Mutations in a minibinder designed against Paenibacillus terrigena antibiotic biosynthesis monooxygenase

The target is an antibiotic biosynthesis monooxygenase from Paenibacillus terrigena.

Target sequence: MIVVTNTIQIRKGHGESIAERFQNPKGVHHMPGFISMELWLTQNLEECDEIKVNTTWENREAFDGWVKSDSFKQSHGDRNKAQAERSENTADGSEEGPIILGNKISMHTVLFTVDAEPVKA

Starting binder sequence: MSEAERLIREARELLEEYAPDDPDARRWFRSTVRQFRESGGDDDDEEYGRLFMFSIKQYLAFILPD

Computed backbone of the complex, before any changes:
């Protein structure tokens, strides 16, 4: 069992709105061997906001299968071409650069899990 | 061409097709490259290629509608 974590730095004040965009898993949750997705908002940061997108897979082969699938291309045509026009038409006079500041990917083997004890009836 | 180079090229093509003028996409791409270069990875590293494609697909799923 593995966890792939994408840690994303976000312009301060935008972390929660970005995190909401991941609430719809866009089909990854149907991939063979997918176990779960958790999204974490990092607390007590001063210079930026941060989220961690964690996907858990049964094994490496399941993760590789999703990486290599073309299901994404089949579901999304040229739908993002209009976005270039939107960027040009930003009404705010500020020099607003990218909202996403960067990301870092790490892969983890889950060594063991300890679950809460069931409540005795 | 190695599998890693193919995956990285495919990821770049996806980004150019679906987010060609997106400054967040450009920042995301550069950040991914920087991470692996600073950790000693190269374009022929199979792990690098897989994680690169994963990163781009995750970003695109974030910005695109259903």
């Amino acid at each position: 069992m593995i966890v792939v974590t994408n840690t994303i730095q976000i312009r301060k004040g935008h972390g929660e709105s970005i995190a909401e965009r991941f609430q719809n898993p866009k089909g990854v949750h149907h991939m063979p061997g997918f176990i779960s997705m958790e999204l974490w908002l990092t607390q007590n940061l001063e210079e930026c906001d941060e989220i961690k997108v964690n996907t858990t897979w049964e094994n490496r082969e399941a993760f590789d299968g999703w990486v290599k699938s073309d299901s994404f291309k089949q579901s999304h045509g040229d739908r993002n071409k209009a976005q270039a026009e939107r960027s040009e038409n930003t009404a705010d006079g500020s020099e607003e650069g990218p909202i996403i500041l960067g990301n870092k990917i790490s892969m983890h083997t889950v060594l063991f899990t300890v679950d809460a004890e069931p409540v005795k009836a | 061409m190695s599998e890693a180079e193919r995956l990285i090229r495919e990821a770049r093509e996806l980004l150019e097709e679906y987010a060609p003028d997106d400054p967040d996409a450009r920042r995301w791409f550069r950040s991914t490259v920087r991470q692996f270069r600073e950790s000693g990875g190269d374009d022929d590293d199979e792990e690098y290629g897989r994680l690169f494609m994963f990163s781009i697909k995750q970003y695109l799923a974030f910005i695109l509608p259903d």

All structures and outcomes described here are computational predictions, and none has been tested by experiment.

1. The first variant introduces F62H into helix 3 of the starting binder, where F62 rests against target I18, R21 and F22 and forms a backbone hydrogen bond with R21. Adding this mutation should make binding weaker, so the starting design remains the running best. H62 still meets target R21 and F22 but loses I18 and the hydrogen bond. The smaller, more polar ring is probably a poorer match for this largely hydrophobic patch.

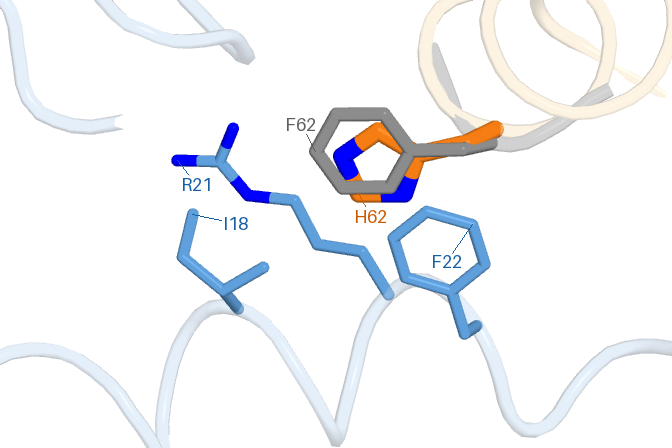
Binder mutation F62H, with the old side chain in gray, the new one in orange and target I18, R21 and F22 in blue. In every panel, a dashed line is a polar contact in that particular model; the discussion ignores those that don't recur across predictions.

2. D66Q changes the binder's C-terminal residue, an aspartate that hydrogen bonds to target N24 and forms a salt bridge with target K26. With the running best as the baseline, D66Q raises predicted affinity, and it is carried forward. Q66 only grazes target K26, S75, H76, R79 and S87. Elsewhere, binder L14 moves from target K73 to F72, binder Y18 picks up K73, and binder F54 reaches target V67, while binder K57 loses its hydrogen bond to the backbone of target W66 and binder F62 leaves target I18. The glutamine's own contacts do not explain the gain, although releasing the terminus may let the helices settle differently.

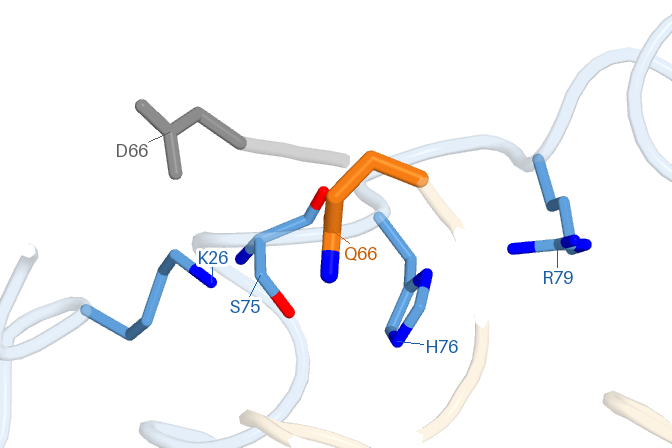
D66Q with target K26, S75, H76 and R79, the old binder superimposed on the new pose.

3. I63L alters the end of binder helix 3, where I63 touches target F22 and I100 and hydrogen bonds through its backbone to target R21. Carrying I63L, the binder is expected to bind much like the running best, and the mutation is not kept. L63 has the same partners, which suggests that either aliphatic shape fits. Binder L64 gains a backbone hydrogen bond to target R21, while binder Y18 and D24 lose target H76 and I99, respectively.

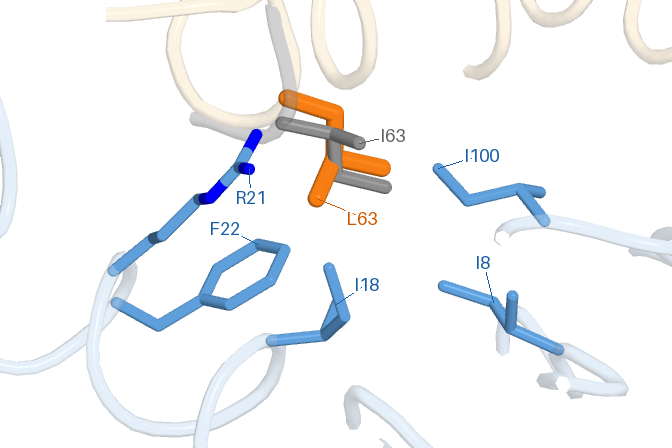
I63L with target I8, I18, R21, F22 and I100.

4. S55E replaces a serine in the middle of binder helix 3 that hydrogen bonds to N6 and N103, both on target strands. This mutation should make binding far weaker, and S55 is retained. The variant cannot be placed on the target with confidence, so its contacts are unknown. A plausible explanation is that a site suited to a small, neutral hydroxyl cannot accommodate a carboxylate, which is costly to remove from water.

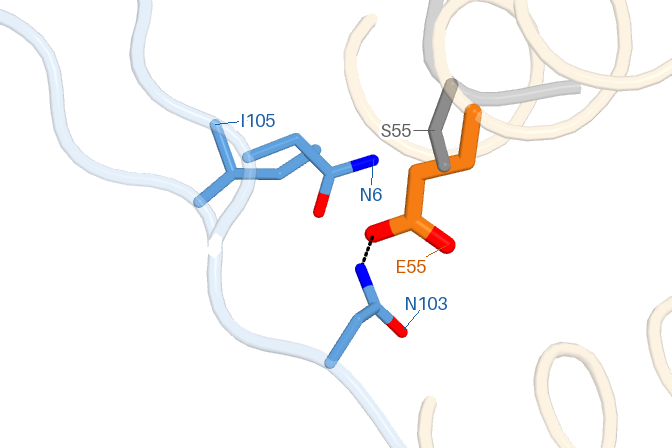
S55E with target N6, N103 and I105.

5. R27D reverses a charge in binder helix 2, where R27 lies along target P98 and L101. Relative to the running best, R27D lowers predicted affinity and is set aside. D27 keeps P98 but no longer reaches L101, and binder Y18 loses target H76. The long aliphatic stem of arginine probably covers nonpolar surface that the short aspartate cannot, though the change in charge may also contribute.

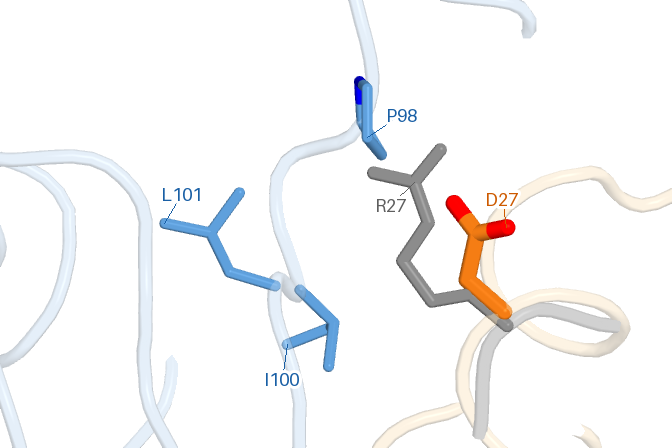
R27D with target P98, I100 and L101.

6. L51F puts an aromatic ring into binder helix 3 in place of a leucine that contacts target F63, I105 and M107. With L51F, the binder is predicted to bind about as well as the running best, which stays unchanged. F51 meets the same residues, and binder A61 gains a backbone hydrogen bond to target K26. This hydrophobic patch appears to have room for the ring but to be covered adequately by leucine.

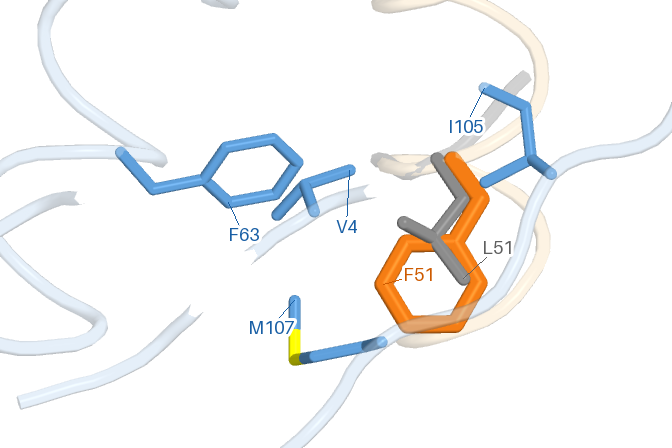
L51F with target V4, F63, I105 and M107.

7. E47L removes a charge near the start of binder helix 3, where E47 lies against target R60 and forms a salt bridge with it. Adding E47L should make binding much tighter, and D66Q/E47L becomes the running best. L47 stays in contact with R60 and also reaches target M107. Binder R50 now leans on target F63 and V67, while binder M53 loses V67. Leucine probably extends the hydrophobic patch around binder L51, which may be worth more than a salt bridge that competes with water.

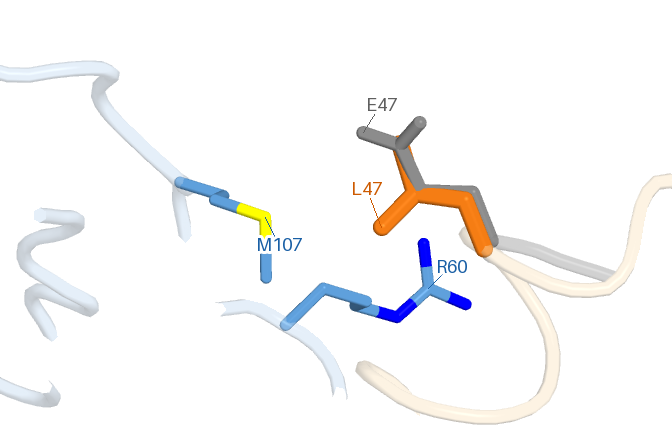
E47L with target R60 and M107.

8. A61E replaces an alanine in binder helix 3 that sits against target W66 and F72 and forms a backbone hydrogen bond with target K26. Against the running best, A61E sharply lowers computed affinity and is not adopted. E61 hydrogen bonds to the backbone of target K26, G27 and V28 and touches V28 and F72, but no longer W66. Binder M53 gains target V67 and binder F54 gains target T55 and W57, while binder P23 and F62 lose target P98 and K26, respectively. The new bonds apparently do not repay the cost of fitting a larger, charged group beside aromatic rings.

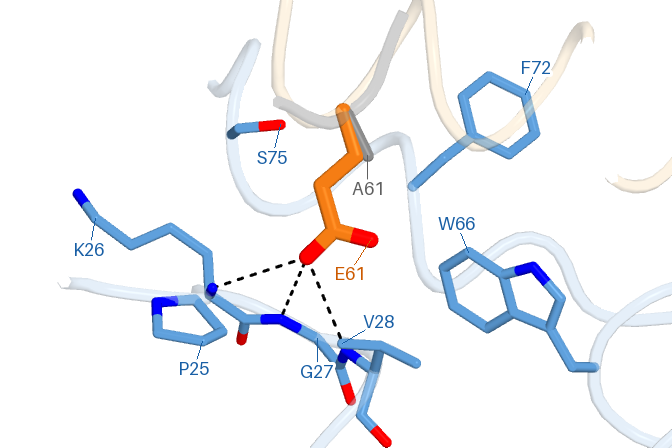
A61E with target K26, G27, V28, W66 and F72.

9. W28V changes the tryptophan in binder helix 2 that spans target N6, I8, I100 and N103. Carrying W28V, the binder is modelled as binding far worse than the running best, so W28 stays. V28 reaches only I100, and binder S55 loses its hydrogen bond to target N6. Valine is probably too short to cover the target strands, and its low helix propensity may add to the cost.

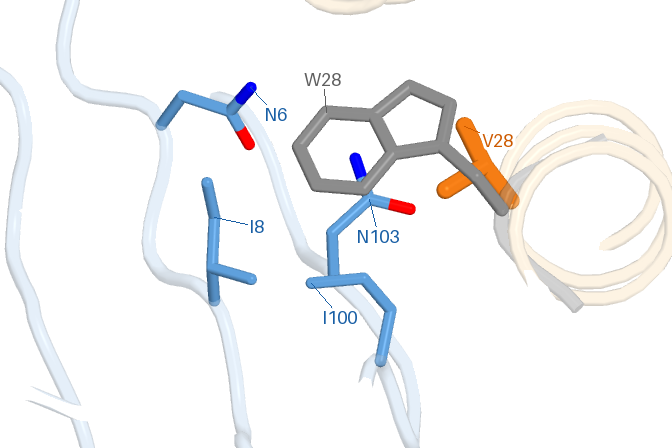
W28V with target N6, I8, I100 and N103.

10. E17Y lies in binder helix 1, where E17 makes no consistent contact with the target. The mutation should make binding much weaker and is not kept. No reliable arrangement of the complex emerges, and the contacts do not explain the loss. An indirect effect on the binder's own fold or surface is possible.

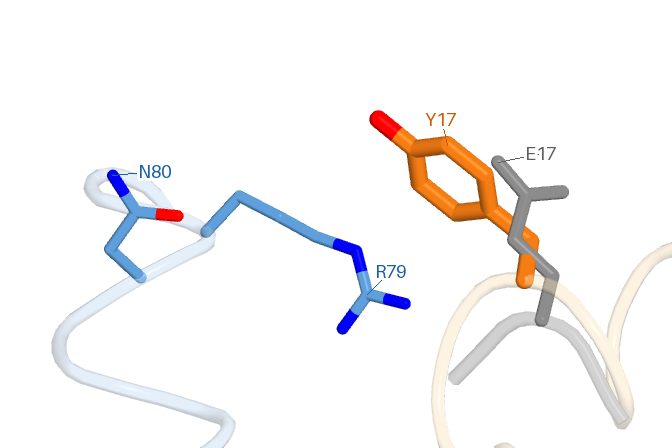
E17Y with target R79 and N80.

11. W28F substitutes another aromatic residue for the binder tryptophan that covers target N6, I8, I100 and N103. With the running best as the baseline, W28F greatly lowers predicted affinity and is discarded. F28 keeps I8, I100 and N103 but misses N6. Contacts along helix 3 also shift: binder F54, Y59 and F62 gain target W57, F22 and V53, respectively, while binder Q58 loses target F22 and binder F62 loses target P25 and K26. Together with W28V, this suggests that the site needs the full reach of the indole and that aromatic character alone is insufficient.

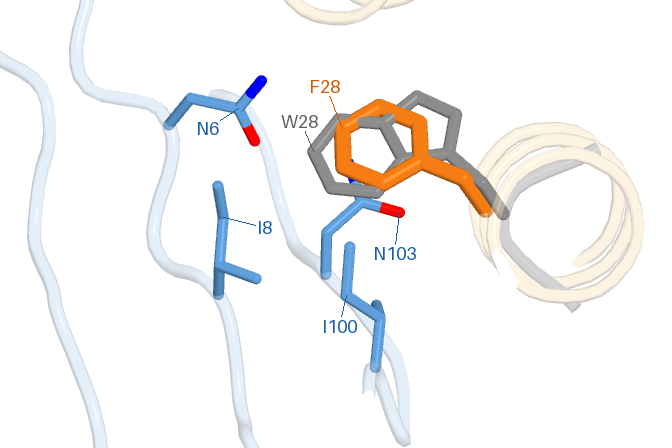
W28F with target N6, I8, I100 and N103.

12. F62L replaces the binder phenylalanine that, in the running best, nestles among target F22, P25, K26, V28 and M37. With leucine here, the binder is expected to bind far worse, and F62 is retained. L62 keeps only F22 from that group, adding target I100 and a backbone hydrogen bond to target R21. Binder S55 and L64 gain target I105 and F72, respectively, but binder L14 loses F72, and binder P23 and D24 loosen their hold on the target loop at P98 and I99. As with histidine, the likely problem is that a smaller side chain cannot fill the space as a phenyl ring does.

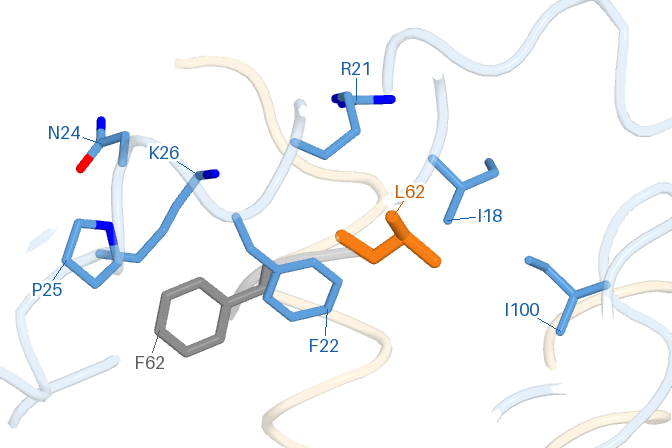
F62L with target R21, F22, P25, K26 and I100.

13. L64H falls in the binder's C-terminal tail, where L64 rests on target H76. Adding L64H should make binding far weaker, leaving the running best unchanged. The variant's position on the target is too uncertain for contacts to be assigned. Leucine may hold the tail against this target loop through nonpolar contact that the more polar histidine does not reproduce.

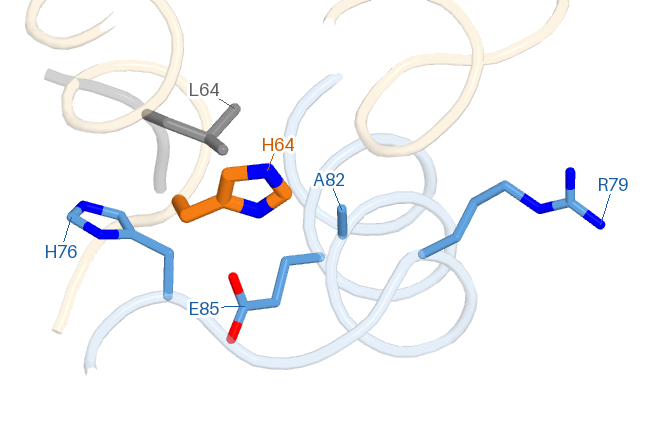
L64H with target H76, R79, A82 and E85.

14. S55D puts a short acidic residue in place of the binder serine that hydrogen bonds to target N6 and N103. Compared with the running best, S55D lowers modelled affinity by a wide margin and is dropped. As with S55E, no dependable binding mode is found. Both acids are charged and larger than serine, so either buried charge or crowding could be responsible.

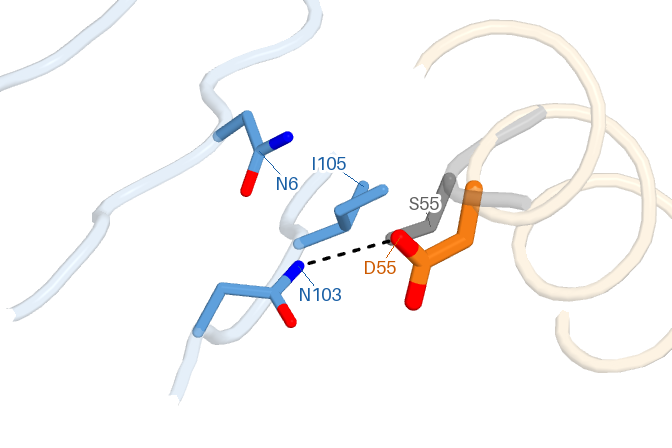
S55D with target N6, N103 and I105.

15. K57F replaces a lysine in binder helix 3 that lies against target W66 and F72 and hydrogen bonds to the backbone of target V67. Carrying K57F, the binder is predicted to bind like the running best, and K57 is kept. F57 touches W66, V67 and F72 without the hydrogen bond, and binder Y18 loses target K73. Added nonpolar contact may roughly offset these losses.

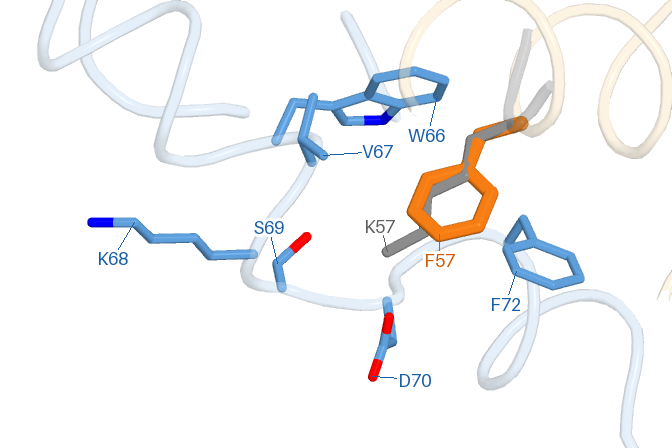
K57F with target W66, V67, K68, S69, D70 and F72.

16. P23M changes the proline at the start of binder helix 2, which sits against target P98. This mutation should make binding much weaker and is not carried forward. The modelled complex is too uncertain to show what M23 touches. Proline restricts the backbone and suits the first turn of a helix, so it may help position binder D24 for hydrogen bonding to the backbone of target I99 and I100.

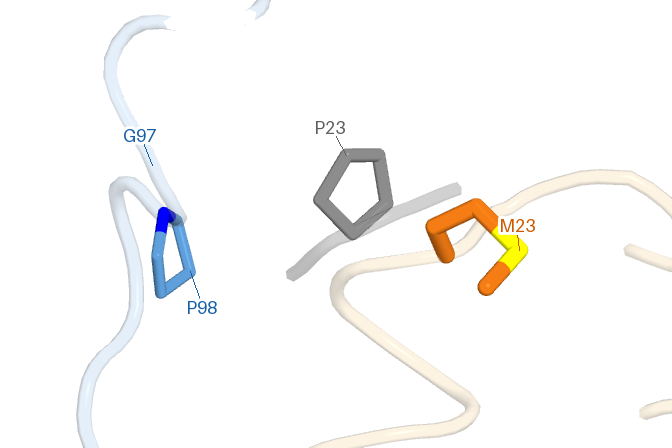
P23M with target G97 and P98.

17. L64N substitutes an amide of similar size for the binder leucine that contacts target H76. With the running best as the baseline, L64N strongly lowers predicted affinity, so L64 stays. As with L64H, the binder has no well-defined placement on the target. The shared result of these polar replacements suggests a need for hydrophobic character here, although no other nonpolar residue is tested.

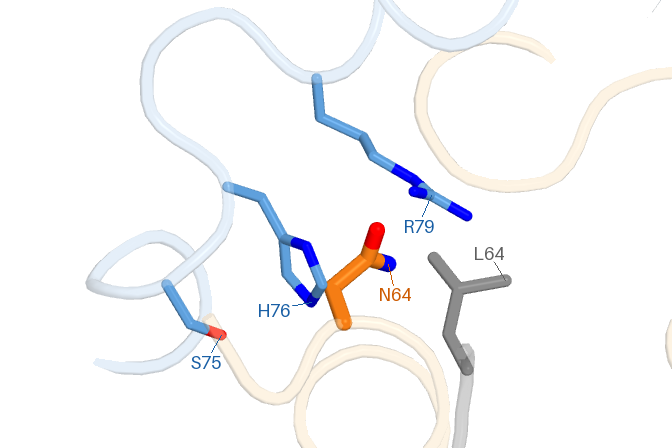
L64N with target S75, H76 and R79, the variant superimposed on the earlier design's pose.

18. F54R replaces the phenylalanine in binder helix 3 that is surrounded by target V4, F63, W66, V67 and I105. Carrying F54R, the binder is expected to bind far worse than the running best, and the mutation is rejected. The prediction offers no trustworthy structure of the complex. The ring occupies a hydrophobic pocket between a target helix and the strands, where a guanidinium group would probably be buried without a countercharge.

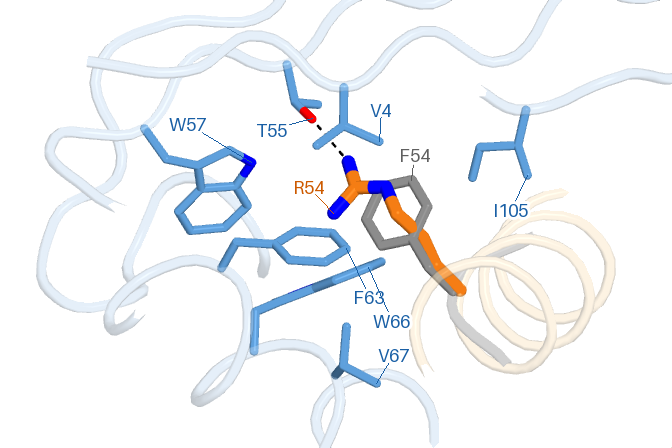
F54R with target V4, T55, W57, F63, W66, V67 and I105.

19. P23F introduces an aromatic residue where the binder's proline meets target P98. Adding P23F should make binding far weaker than in the running best, and P23 is retained. F23 only brushes P98, while binder M53 gains target V67 and binder F54 gains target T55. Since neither methionine nor phenylalanine substitutes for it, proline probably contributes through its compact shape and backbone constraint more than through hydrophobicity.

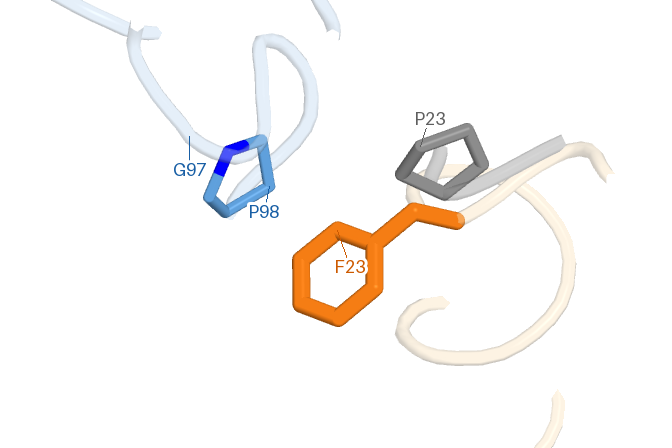
P23F with target G97 and P98.

The best design overall is D66Q/E47L, which is predicted to bind far better than the starting binder and has a confidently modelled interface.

Final binder sequence: MSEAERLIREARELLEEYAPDDPDARRWFRSTVRQFRESGGDDDDELYGRLFMFSIKQYLAFILPQ

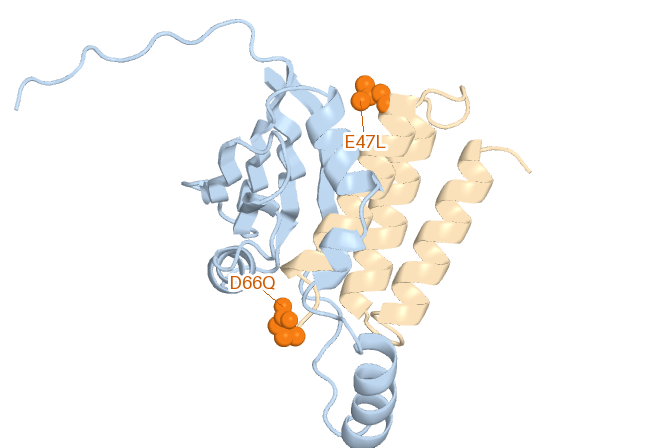
The whole final complex, with the target in pale blue, the binder in pale orange and the side chains introduced by D66Q/E47L as orange spheres.

For this target, the predictions favor a binder that presents a long, mostly hydrophobic face on helix 3. Binder F54 occupies the pocket formed by target V4, F63, W66, V67 and I105, where arginine is strongly disfavored. Binder position 62, beside target F22, prefers phenylalanine to histidine or leucine, and position 64, against target H76, prefers leucine to polar residues. At the other end of the helix, leucine at position 47 extends the face to target M107 and gives the largest predicted gain. Neither of the starting salt bridges at binder positions 47 and 66 needs preserving, and neutral glutamine is preferred at the terminus. Binder positions 51, 57 and 63 accept the hydrophobic alternatives tried, without clear benefit.

On binder helix 2, the predictions favor tryptophan at position 28 across the target strands, proline at 23 against target P98, and arginine over aspartate at 27. They also favor small, uncharged residues within the helix 3 face: serine at 55 to hydrogen bond with target N6 and N103, and alanine at 61 beside target W66 and F72. The changes to avoid in the binder are adding charge at positions 54, 55 or 61, shrinking the aromatic residues at 28 or 62, making 64 polar, and replacing P23 with a bulky residue. Tyrosine at binder position 17 is also disfavored, so a residue without steady target contact cannot be assumed free to change.